Designing an antibody Fv against translation initiation factor IF-1

The target is bacterial translation initiation factor IF-1: MADTEKLKMLGKIVEVLQGGNFRVQLENGITIMSHVSGKMRVNKINILPGDTVDVELSPYDLTRGRITYRHRDN

The starting heavy and light chains, each numbered sequentially, are: VH: QVQLVQSGAEVKKPGASVKVSCKASGYTITHYILHWVRQAPGQGLEWMGRIIPGLDVTKYAPRLQDRVTMTRDTSTSTVYMELSSLRSEDTAVYYCARADLMSLDYWGQGTTVTVSS VL: DVVMTQSPLSLPVTLGQPASISCKSSQSLLSEGGMILLNWFQQRPGQSPRRLIYWASNRASGVPDRFSGSGSGTDFTLKISRVEAEDVGVYYCMQSLQEPYTFGQGTRLEIK

The structures and binding effects described here, however plausible, are computed predictions and have not been measured.

Trial 1. Is the light E32→H variant expected to keep, gain or lose binding to the target?

Result: It is likely to lose binding. In the starting design, light E32 of CDR-L1 rests against target H35, whereas the variant cannot be placed reliably. The acid may suit that neighbour better than a second histidine does, but this is only an inference. The starting design remains the baseline.

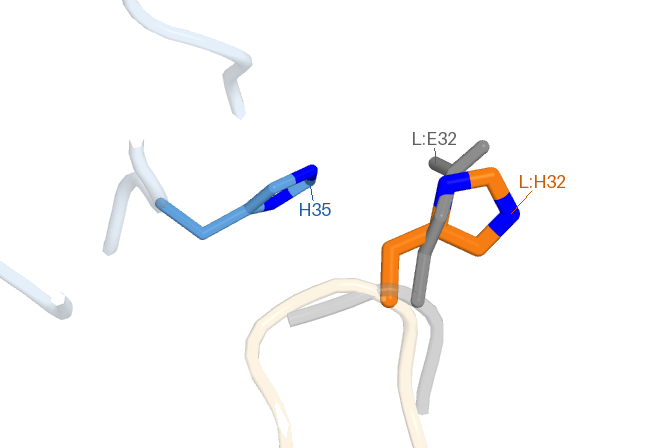
Light E32→H is laid onto the earlier pose beside target H35, with the old side chain gray, the new one orange and the target blue. Dashes in these pictures mark polar contacts in a single prediction; the discussion ignores those that don't recur across predictions.

Trial 2. Is predicted binding better after heavy A99→L, or not?

Result: Better, yes. The alanine in CDR-H3 makes no lasting contact, while leucine reaches target T63. Light L37 also comes to lie against target R64. The longer nonpolar side chain probably fills spare room at the interface, and the change joins the baseline.

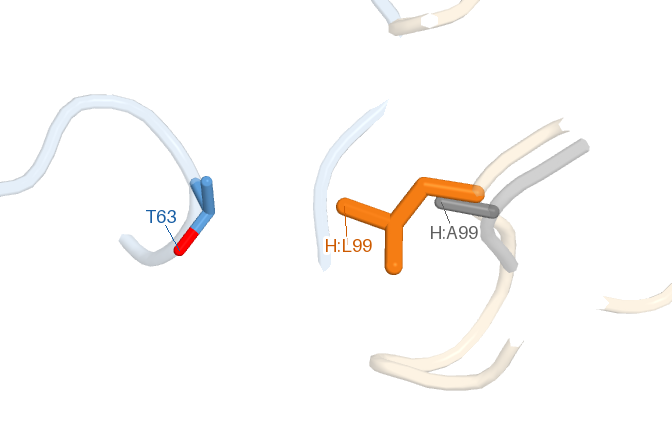
Heavy A99→L is shown with target T63.

Trial 3. If the baseline acquires heavy K59→M + light G33→T + light W55→Y, which way is binding expected to move?

Result: Downward, and a long way. In the baseline, heavy K59 of CDR-H2 only grazes target Y60, light G33 of CDR-L1 hydrogen bonds through its backbone to target N21, and light W55 of CDR-L2 covers target L17, Q18 and M33. The variant has no dependable pose. A branched residue in place of glycine could strain the loop, and a smaller ring could cover less surface, but the blame cannot be divided. None of the changes is kept.

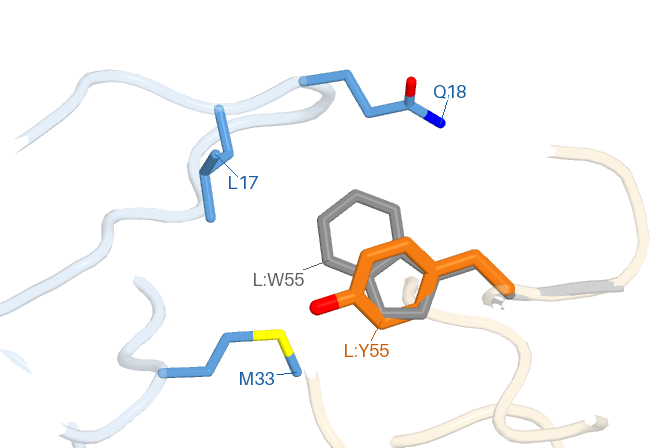
Light W55→Y is laid onto the earlier pose with target L17, Q18 and M33.

Trial 4. What impact does heavy V57→I + light E32→D + light Y101→L have on modelled binding strength?

Result: It is essentially unaffected. Heavy 57 in CDR-H2 skims target L62 as either valine or isoleucine. Light E32 has only a faint contact with target H35 in this baseline, as does the shorter aspartate, which keeps the charge. Light 101 in CDR-L3 gives up a marginal touch on target T63. These contacts seem to contribute little, and the baseline stays as it is.

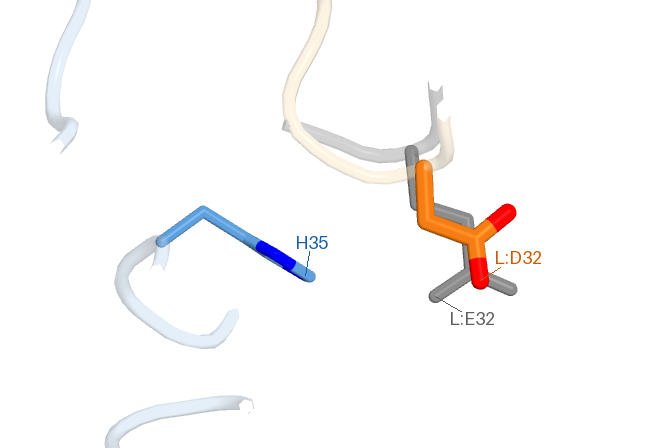
Light E32→D is shown with target H35.

Trial 5. Does heavy I52→A compromise predicted binding relative to the baseline?

Result: No, it roughly matches it. This CDR-H2 isoleucine sits against target I30 and L62, and alanine retains just a slight contact with I30. A visible hydrophobic contact can apparently be dispensable. With nothing gained, the baseline keeps isoleucine.

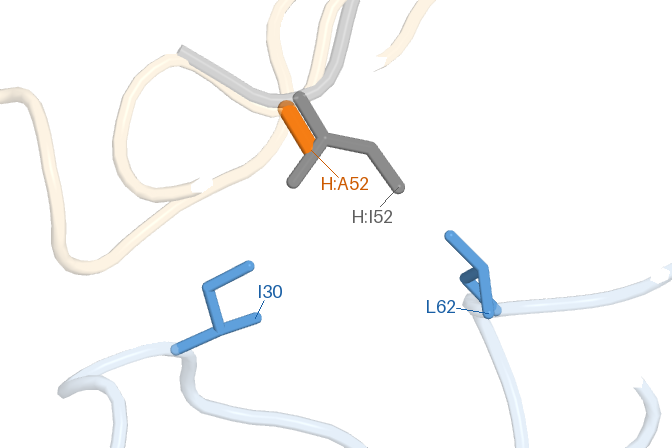
Heavy I52→A is shown with target I30 and L62.

Trial 6. Is heavy L99→I tolerated without loss of predicted affinity?

Result: No, a large loss is predicted. Leucine meets target T63, but the isoleucine variant finds no convincing placement. The two residues are equal in size and similarly nonpolar, so shape is the likely cause: isoleucine branches next to the backbone, where it may crowd CDR-H3. Leucine stays.

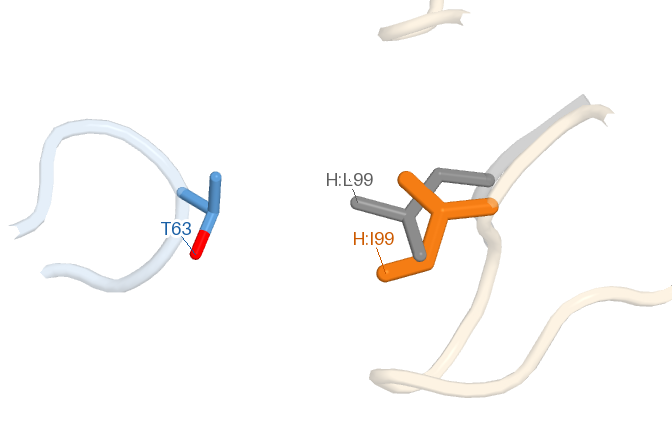
Heavy L99→I is shown with target T63.

Trial 7. Should we expect the light N58→K variant to keep, gain or lose binding?

Result: It is likely to lose a great deal. Light N58 in CDR-L2 only brushes target Q18, and the variant's position on the target is uncertain, so the contacts do not explain a loss this large. A long, positively charged side chain may simply fit poorly here. The change is dropped.

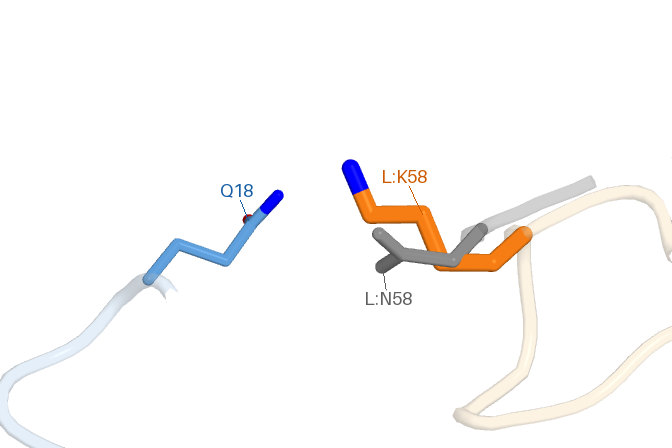
Light N58→K is shown with target Q18.

Trial 8. Does light S31→D make computed binding better, or not?

Result: Better, yes. The CDR-L1 serine scarcely reaches target R64, whereas aspartate forms a salt bridge with it. Elsewhere, light N58 gains a hydrogen bond to target Q18. Giving the arginine an oppositely charged partner is the most direct explanation, and light D31 enters the baseline.

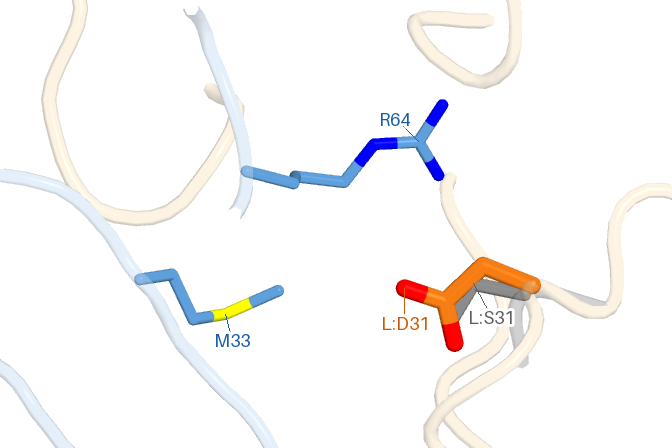
Light S31→D is shown with target M33 and R64.

Trial 9. Suppose the baseline takes on heavy H31→T + Y32→H + I33→F. In which direction would predicted binding move?

Result: Upward, most likely. All three positions lie in CDR-H1. Heavy 31 loses a hydrogen bond to target Q25 and its contact with target G29, but keeps its backbone-to-backbone hydrogen bond with target T31. Heavy 32 loosens its contact with that same threonine. At heavy 33, isoleucine meets only target T63, while phenylalanine spans both L62 and T63. The broader ring plausibly outweighs the losses, although this trial cannot single it out. All three changes are carried forward.

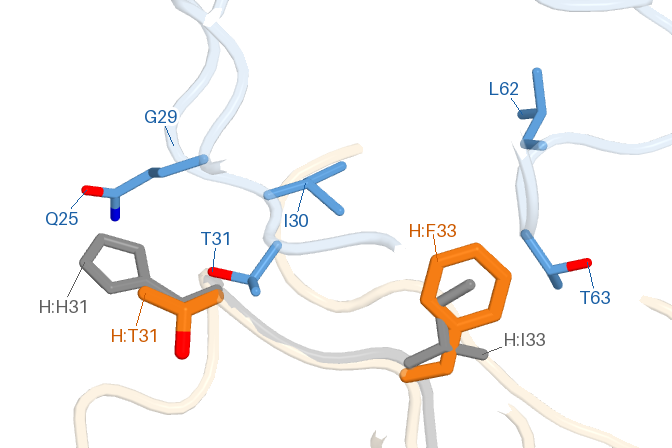
Heavy H31→T + I33→F are shown with target Q25, G29, I30, T31, L62 and T63.

Trial 10. How does heavy I29→L affect the expected strength of binding?

Result: It stays about the same. Neither residue at this CDR-H1 position keeps up any contact with the target, which fits a neutral swap between similar side chains. The baseline is unchanged.

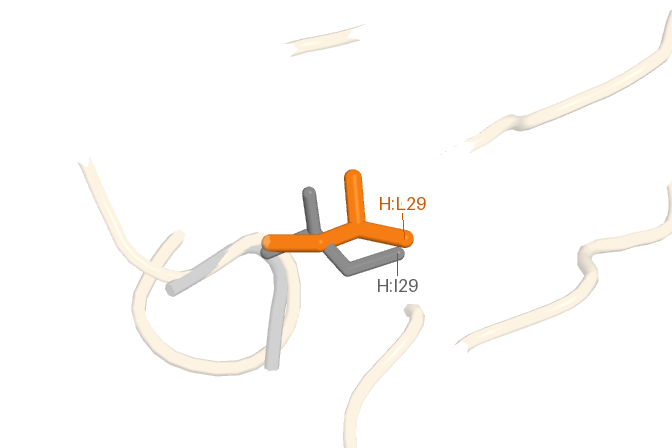
Heavy I29→L is shown, with no target residue near enough to draw.

Trial 11. Compared with the baseline, is heavy F33→L predicted to compromise binding?

Result: Yes, it is. Phenylalanine lies against target L62 and T63, while leucine makes only glancing contact with target I30 and T63. This change isolates heavy 33 and suggests that the broad, flat ring supplies something a smaller nonpolar group cannot. Phenylalanine is retained.

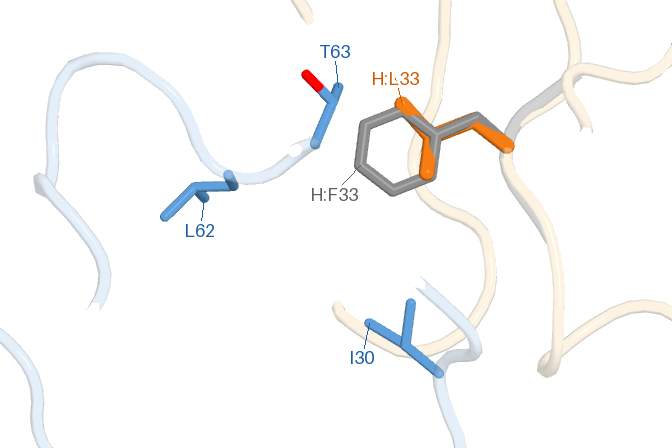
Heavy F33→L is shown with target I30, L62 and T63.

Trial 12. Can the design take light L97→A without losing modelled affinity?

Result: Yes, with modelled affinity about unchanged. This CDR-L3 residue hydrogen bonds to target R64 through its backbone, and alanine makes the same bond. That probably explains why trimming the side chain costs so little. The baseline keeps leucine.

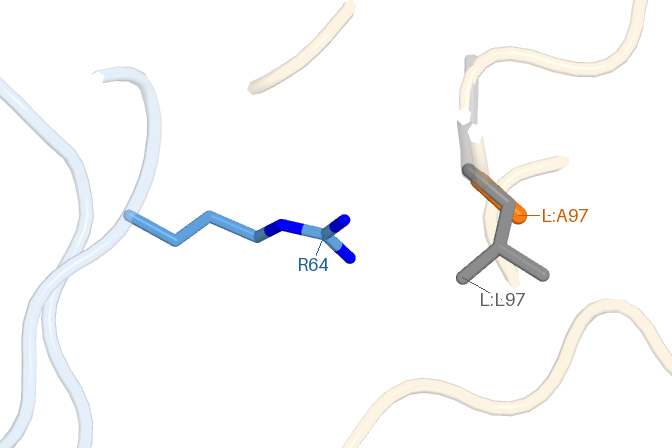
Light L97→A is shown with target R64.

Trial 13. Would the light G33→E variant be expected to keep, gain or lose binding?

Result: It is likely to lose binding by a wide margin. Glutamate lies against target H35, hydrogen bonds to it and forms a salt bridge with target R41, but the backbone hydrogen bond to target N21 disappears. The new contacts look attractive and would not foretell the loss. Glycine may permit a loop shape that other residues disturb, which would also fit the poor showing of the variant carrying threonine here in trial 3. Glycine stays.

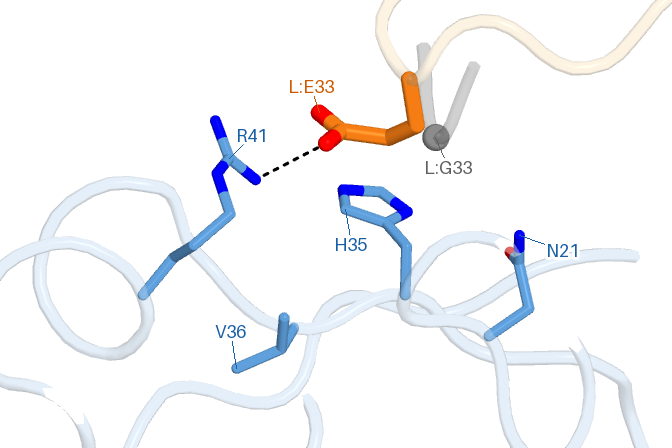
Light G33→E is shown with target N21, H35, V36 and R41.

Trial 14. After light L97→F, is predicted binding better, or not?

Result: Not better, but much the same. The backbone bond to target R64 survives again, so side-chain size seems to matter little here. Heavy L99 loses its contact with target T63 at no evident net cost, a hint that this contact is not the whole reason for the gain in trial 2. The change is not adopted.

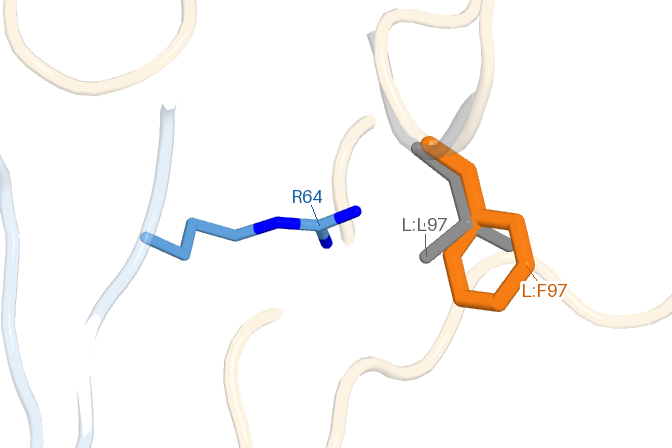
Light L97→F is shown with target R64.

Trial 15. What does light W55→T do to computed binding strength?

Result: It decreases. Tryptophan spreads over target L17, Q18 and M33, whereas threonine only just reaches M33. Light M35 also loses its contact with target Q18. A small polar side chain presumably leaves this largely nonpolar patch uncovered, and the baseline keeps tryptophan.

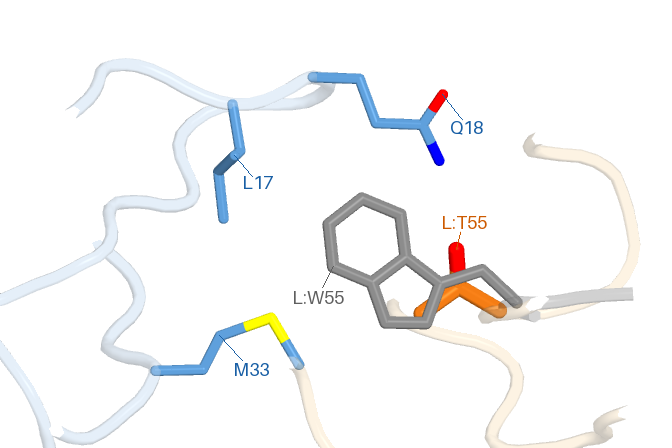
Light W55→T is shown with target L17, Q18 and M33.

The best design is the one from trial 9, which carries heavy H31→T + Y32→H + I33→F + A99→L together with light S31→D. It is predicted to bind far better than the start, with moderate confidence in its modelled interface.

Its sequences are: VH: QVQLVQSGAEVKKPGASVKVSCKASGYTITTHFLHWVRQAPGQGLEWMGRIIPGLDVTKYAPRLQDRVTMTRDTSTSTVYMELSSLRSEDTAVYYCARLDLMSLDYWGQGTTVTVSS VL: DVVMTQSPLSLPVTLGQPASISCKSSQSLLDEGGMILLNWFQQRPGQSPRRLIYWASNRASGVPDRFSGSGSGTDFTLKISRVEAEDVGVYYCMQSLQEPYTFGQGTRLEIK

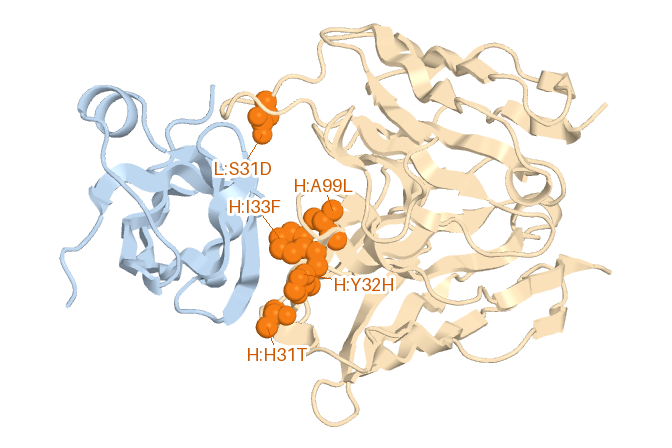
The whole final complex shows the target in pale blue and the binder in pale orange, with the side chains that differ from the start as orange spheres.

Against this target, the predictions favor broad aromatic rings on two patches: tryptophan at light 55 over target L17, Q18 and M33, and phenylalanine at heavy 33 over target L62 and T63. They prefer leucine to alanine or isoleucine at heavy 99, and aspartate to serine at light 31, opposite target R64. Heavy D100 likewise pairs with target R23, while heavy L55, L101 and M102 and light M35 and L37 supply nonpolar contacts, though no trial changes these residues.

The predictions also favor keeping glycine at light 33, with its backbone bond to target N21, and asparagine at light 58, beside target Q18. Heavy 31 and light 97 bond through their backbones, and light 97 accepts both small and large nonpolar side chains. Heavy 52 can shrink to alanine at little predicted cost. The changes to avoid are smaller side chains at the two aromatic positions, isoleucine at heavy 99, lysine at light 58, histidine in place of the acid at light 32, and glutamate at light 33, however appealing its new contacts look.